# Paired swaps in a minibinder against a DeoR family regulator

The target is a DeoR family transcriptional regulator from Flavonifractor, possibly a single domain of it. Its site combines aromatic-rich loops with hydrophobic side chains on helices.

Target sequence: MPPSERRSEILRLLCKRRHETAINLATEFGVSERTIRNDLVILSCYYPIQVTWGRYGGVAHLPEWFHLENRMLSPKQEILLQKLKTALDGEELQVMNSILAQFALYWEYR

Starting 78-residue minibinder: SDDDDDDEARRRRRANLVFAIFAIIVEIVAKRFGLSPRQKKELISAATRLASRIAAGELSPEEAAREFVREILRVVRQ

Predicted complex (target, then binder):
Amino acid sequence: MPPSERRSEILRLLCKRRHETAINLATEFGVSERTIRNDLVILSCYYPIQVTWGRYGGVAHLPEWFHLENRMLSPKQEILLQKLKTALDGEELQVMNSILAQFALYWEYR
Amino acid sequence: SDDDDDDEARRRRRANLVFAIFAIIVEIVAKRFGLSPRQKKELISAATRLASRIAAGELSPEEAAREFVREILRVVRQ
Repeated sequence: MPPSERRSEILRLLCKRRHETAINLATEFGVSERTIRNDLVILSCYYPIQVTWGRYGGVAHLPEWFHLENRMLSPKQEILLQKLKTALDGEELQVMNSILAQFALYWEYR
Repeated sequence: SDDDDDDEARRRRRANLVFAIFAIIVEIVAKRFGLSPRQKKELISAATRLASRIAAGELSPEEAAREFVREILRVVRQ
């Protein structure tokens, strides 16, 4: 199984189980614990996966509030965020503060 | 009770959406400032803690946004 495919499967399992040990994941995927720990580090750069190292090679936890589905932005929010991908500097960070504030107010009315 | 479940569900939905927005912002900031994987993980970890506080009812999305901007500035300035 390619590493990117394995990482996607780990994420799917965590979305269902909410926690799992590195030892069990290593056994399920037929790879070393070190390989699983590296996968969890990579996934932690994108998803709210928290790992407590220690027993069982570490325990990965995904908060109950996290779901891949139900992450919908309004069309206006998507367009604005895409524009932000093209340019960002000190003044643009100030614009980002304004966007975050507007987004927070929008949610209060939904 | 049923009322408590509805409020918790609303807080969890808000936390999930706030995290999604913060994660998008981390990608933008990471590309713009050339952040390392460790710096990205640091910002995602901060986003996770803020979203968890929203889910717990300890923090509003607006307060979380202000705190997250402070974290971005701290990490970018390292």

All structures and binding effects described here are computed predictions, not measurements.

At the start, binder helices 1 and 2 surround target Trp65 and cover the stretch from target Ser44 to Gln50. Each mutant adds two swaps to the parent sequence, meaning the best design so far, and is compared with it. Swaps always refer to the binder and are discarded unless noted.

## Around target Tyr46 and Pro48

For the F19Y/I21V mutant, predicted binding deteriorates. Binder Phe19 normally nestles among target Tyr47, Pro48, Trp65 and Phe66, while binder Ile21 meets target Leu73 and Leu81. The mutant has no reliable pose, but burying a hydroxyl or shortening a hydrophobic side chain could each be costly.

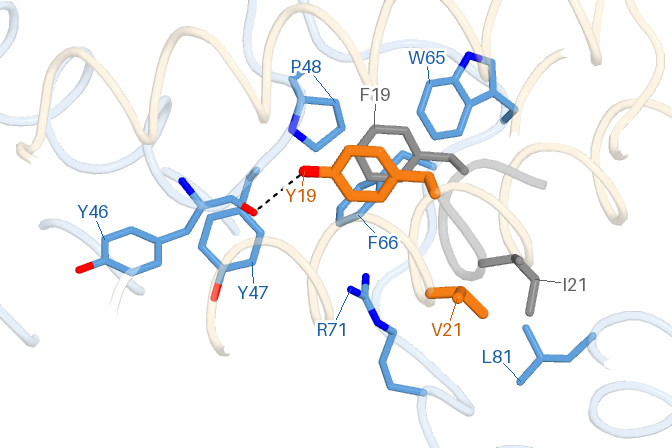
F19Y and I21V, with old side chains in gray, new ones in orange, and target residues including Tyr47, Trp65 and Leu81 in blue. These views use one predicted model apiece and draw its polar contacts as dashes; the text follows the consensus of the predictions, so the two can differ.

Next comes L17M/I44K, which diminishes computed binding. In the parent sequence, Leu17 rests against target Arg71, and Ile44 against target Cys45 and Tyr46. The mutant cannot be placed with confidence; lysine's charge may suit that largely nonpolar patch poorly.

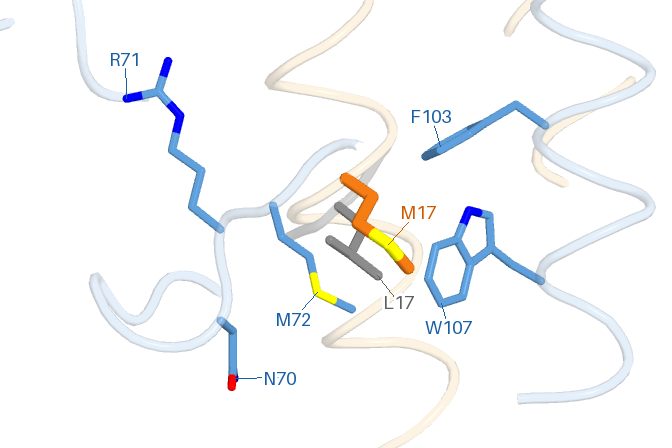
L17M near target Asn70, Arg71 and Met72.

Once L17M and I44W are introduced, the design is expected to bind more weakly. Its placement is again uncertain. Tryptophan may crowd target Cys45 and Tyr46, although the shared L17M swap could account for both this loss and the previous one.

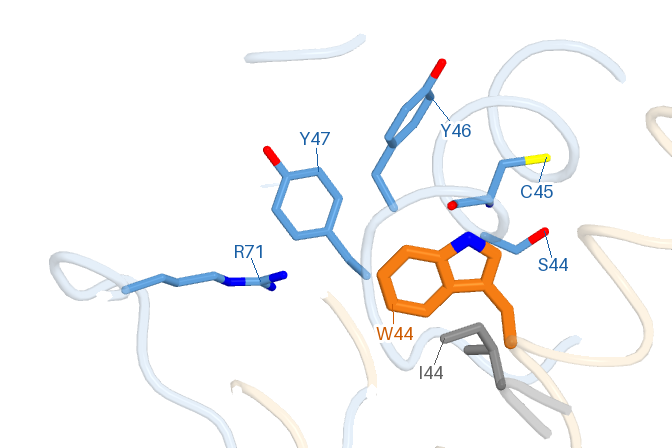
I44W beside target Cys45, Tyr46 and Tyr47.

For T48I/A65F, modelled binding declines. Binder Thr48 lies against target Pro48 and Gln50, whereas Ala65 on binder helix 3 has no lasting partner. Without a dependable pose, the lost hydroxyl and the added bulk both remain possible causes.

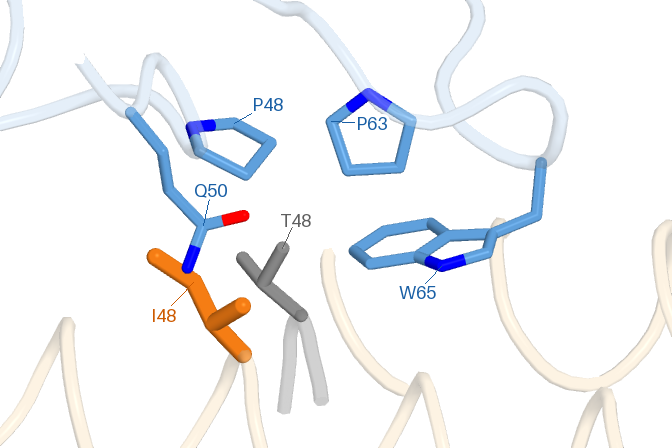
T48I with target Pro48, Gln50 and Trp65.

Here K31E/K41R is examined, and it enhances predicted binding. On binder helix 2, Lys41 touches only target Ser44, but Arg41 also reaches target Val41 and Cys45. Binder position 31 makes no steady contact before or after. Arginine's broad guanidinium group is thus a plausible contributor, though its effect is not isolated. Both swaps enter the parent sequence.

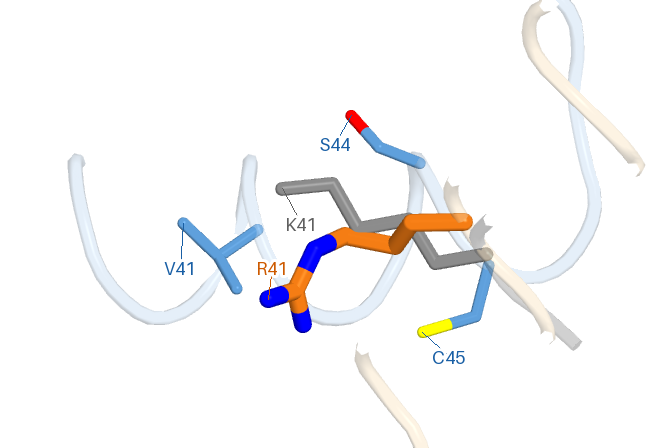
K41R alongside target Val41, Ser44 and Cys45.

## The middle of binder helix 1

With I21W and S52T, the design becomes a tighter binder in the prediction. Binder Thr52 preserves the hydrogen bond to target Trp65, yet Trp21 gives up isoleucine's contacts and finds no steady replacement, so the local contacts do not explain the gain.

The pose shifts, however. Binder Ile24 meets target Phe103, binder Glu27 hydrogen-bonds to target Ser98, and binder Glu31 touches target Val95. Binder Asn16 and Ile25 stop resting on target His67 and Met96, respectively. Both swaps are carried forward.

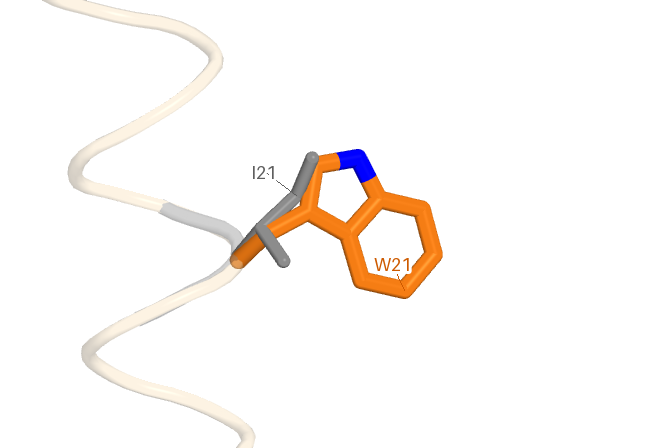
I21W, with the previous binder superimposed on the new pose.

For R14E/A20N, binding is predicted to deteriorate. Binder Ala20 sits against target Arg71, whereas Asn20 only grazes target Phe66 and Asn70; binder position 14 stays without a steady partner. The binder moves, bringing Trp21 to target Leu81 but losing target Ser98 and Val95. A larger polar group may fit poorly in alanine's place.

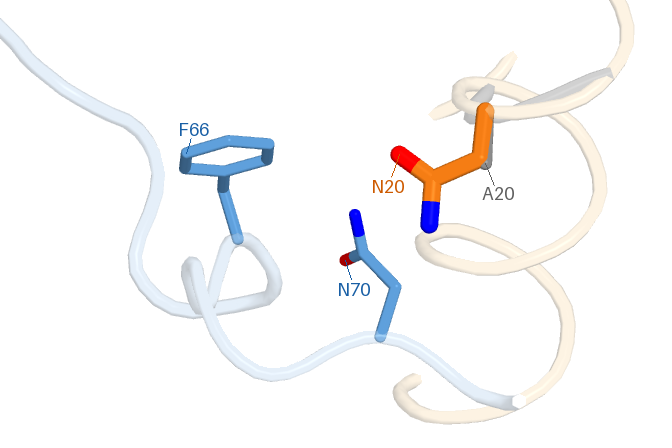
A20N near target Phe66 and Asn70, with the previous binder overlaid on the new pose.

## The target loop from Trp65 to Arg71

The N16M/I44V mutant greatly diminishes computed binding. Binder Met16 still lies against target Trp65 and Phe66 but cannot make asparagine's hydrogen bond to the target His67 backbone. The shorter binder Val44 keeps target Cys45 and loses Tyr46. Either loss could matter, and new hydrophobic contacts in the shifted pose apparently do not compensate.

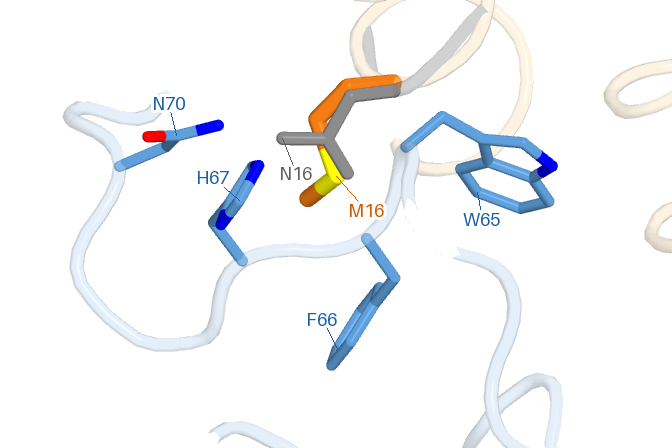
N16M beside target Trp65, Phe66 and His67, with the previous binder overlaid on the new pose.

Once R12L and N16L are introduced, expected binding becomes much weaker. No trustworthy pose emerges. Binder Arg12 ordinarily leans on target Trp65, and leucine at binder position 16, like methionine, lacks the amide that bonds to the target backbone.

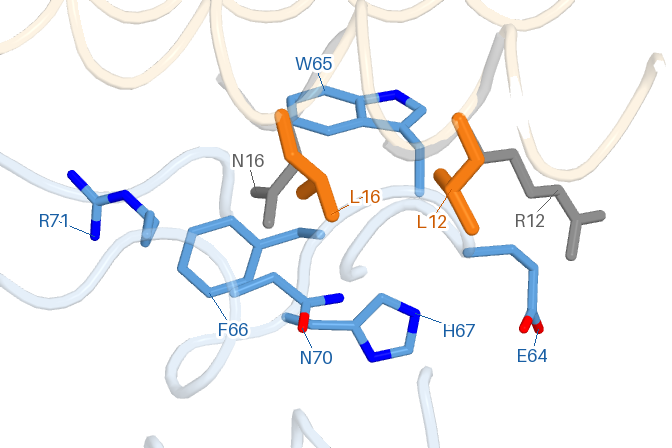
R12L and N16L, laid onto the earlier pose near target Trp65, Phe66 and His67.

For F19K/P37I, predicted binding falls sharply. Binder Pro37 only brushes target Cys45, while binder Phe19 occupies the aromatic cluster around target Trp65. Putting a charge in that cluster seems the likelier problem, though the mutant's placement is unresolved.

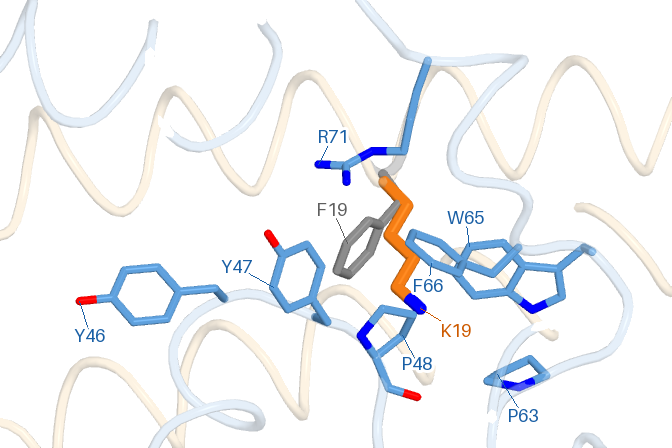
F19K, laid onto the earlier pose among target Tyr47, Pro48, Trp65 and Phe66.

Here R12A/A51L is examined, and modelled binding is much reduced. Binder Arg12 and Ala51 both touch target Trp65, from different helices. No reliable pose is available, but one swap may uncover the ring while the other crowds it.

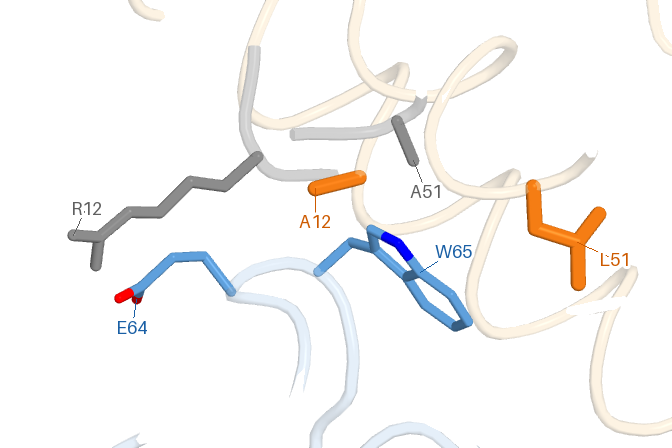
R12A and A51L with target Glu64 and Trp65.

With R12E and A20D, the design is predicted to be a far weaker binder. Binder Glu12 still touches target Trp65, and binder Asp20 forms a salt bridge with target Arg71. The pose shifts, adding hydrophobic contacts but losing target Ser98 and Val95. The salt bridge may not repay the cost of stripping water from a carboxylate, and glutamate may suit an aromatic ring less well than arginine does.

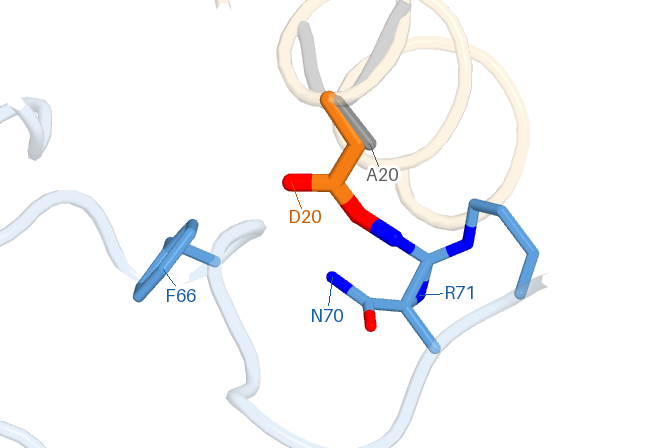
A20D near target Phe66, Asn70 and Arg71, with the previous binder overlaid on the new pose.

For N16L/I24V, computed binding deteriorates greatly. Binder Leu16 keeps target Phe66 but loses Trp65 and the His67 backbone bond. As the pose shifts, binder position 24 trades target Phe103 for Leu81, and the bond to target Ser98 disappears. The result again suggests a role for the binder's Asn16 amide.

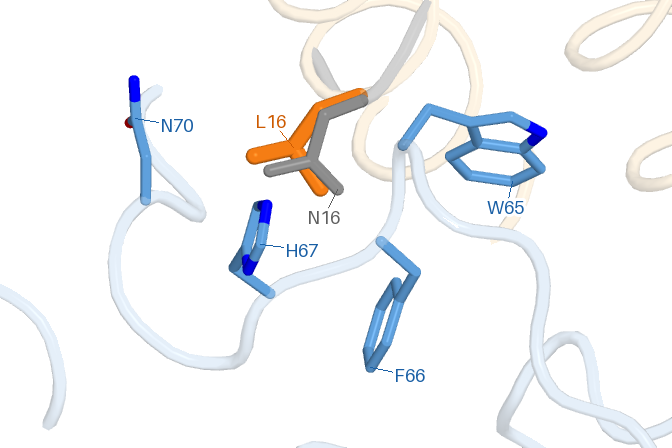
N16L beside target Trp65, Phe66 and His67, with the previous binder overlaid on the new pose.

## From target Tyr46 to the helical face at Leu81

The E27D/A51L pair strongly diminishes predicted binding. Binder Glu27 lies against target Tyr46 and hydrogen-bonds to target Ser98 and Gln102. Aspartate may be too short for this, but the pose is uncertain, and A51L has already accompanied a large loss.

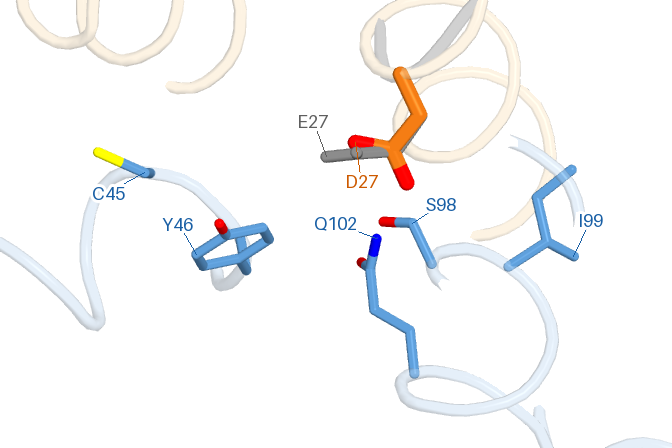
E27D, laid onto the earlier pose near target Tyr46, Ser98 and Gln102.

Once E27N and A51V are introduced, modelled binding is far weaker. Binder Asn27 scarcely reaches target Tyr46, while binder Val51 keeps its contact with target Trp65. In the shifted pose, binder Trp21 gains target Leu73, Leu81 and Phe103. Short reach at position 27 or extra bulk at 51 may outweigh those gains.

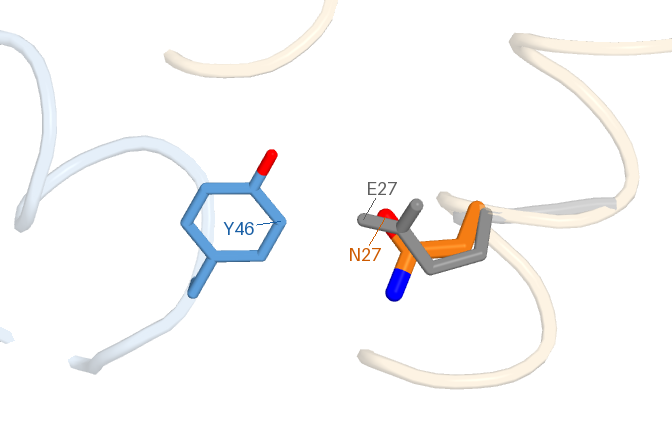
E27N and target Tyr46, with the previous binder overlaid on the new pose.

For I24P/E27Q, predicted binding improves greatly. Binder Gln27 keeps glutamate's length and its contact with target Tyr46, and its amide hydrogen-bonds to the target Cys45 backbone. Binder Pro24 rests on target Leu81 instead of Phe103.

The pose changes, losing binder Glu31's contact with target Val95 but bringing binder Leu17, Val18 and Trp21 against target Arg110, Trp107 and Gln77, respectively. Proline often disrupts or bends a helix, and here it may help helix 1 settle differently, though neither swap can take sole credit. Both join the parent sequence.

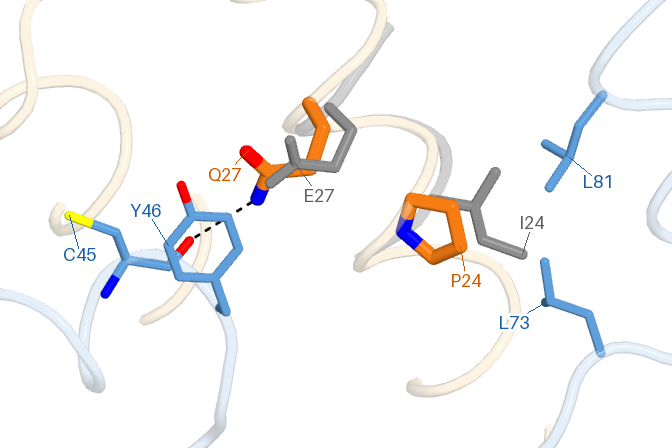
I24P and E27Q near target Cys45, Tyr46 and Leu81, with the previous binder overlaid on the new pose.

Here A15I/W21L is examined, and it severely reduces computed binding. In the parent sequence, Trp21 now sits among target Gln77, Leu80, Leu81, Gln102, Phe103 and Tyr106, while binder Ala15 touches target Trp65. The mutant lacks a dependable pose; leucine may underfill the pocket, or isoleucine may crowd the loop.

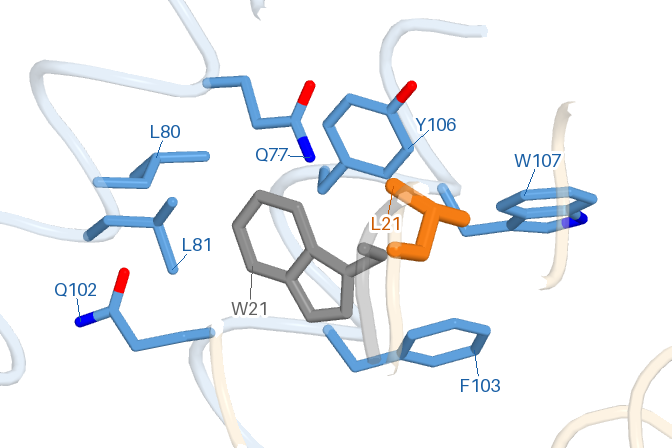
W21L, laid onto the earlier pose among target Gln77, Leu81, Phe103 and Tyr106.

With W21V and P61W, the design is expected to bind far more weakly. Binder Val21 retains only target Phe103 from that pocket. On binder helix 3, Trp61 meets target Leu100 and Ala104 in place of proline's partners, Phe103 and Trp107. Binder Phe22, Arg32 and Phe33 also lose interactions with target Phe103, Leu88 and Val95, respectively. An underfilled pocket is a reasonable explanation, with bulk at position 61 possibly contributing.

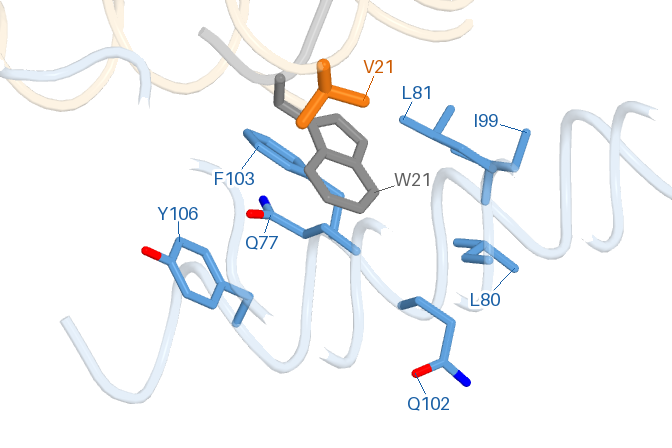
W21V with target Leu80, Leu81, Phe103 and Tyr106.

## The whole interface

The best design carries I21W, I24P, E27Q, K31E, K41R and S52T. Its predicted binding is far better than that of the starting design, and its interface is modelled with confidence.

Final sequence: SDDDDDDEARRRRRANLVFAWFAPIVQIVAERFGLSPRQKRELISAATRLATRIAAGELSPEEAAREFVREILRVVRQ

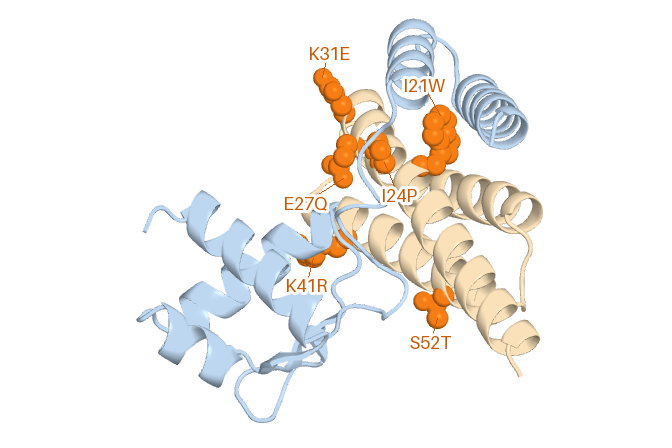
The final complex, with the target in pale blue, the binder in pale orange, and side chains that differ from the start as orange spheres.

Because the swaps come in pairs, preferences at single positions are inferences. Around target Trp65, the predictions favor a binder with Arg12, a nonpolar ring at Phe19, small alanines at 15, 20 and 51, and hydrogen bonds from Asn16 and Thr52. Near target Cys45 and Tyr46, they favor the binder's long neutral amide Gln27, far-reaching Arg41 and medium-sized hydrophobic Ile44. Against the target helices bearing Leu81 and Phe103, they favor a large aromatic at binder position 21 together with Pro24, supported by Pro61, Ala65 and Val69 on binder helix 3.

The predictions disfavor designs that shorten binder position 21 or 27, enlarge the interface alanines, make position 16 hydrophobic, add polarity at 19 or 20, or replace Arg12 or Ile44.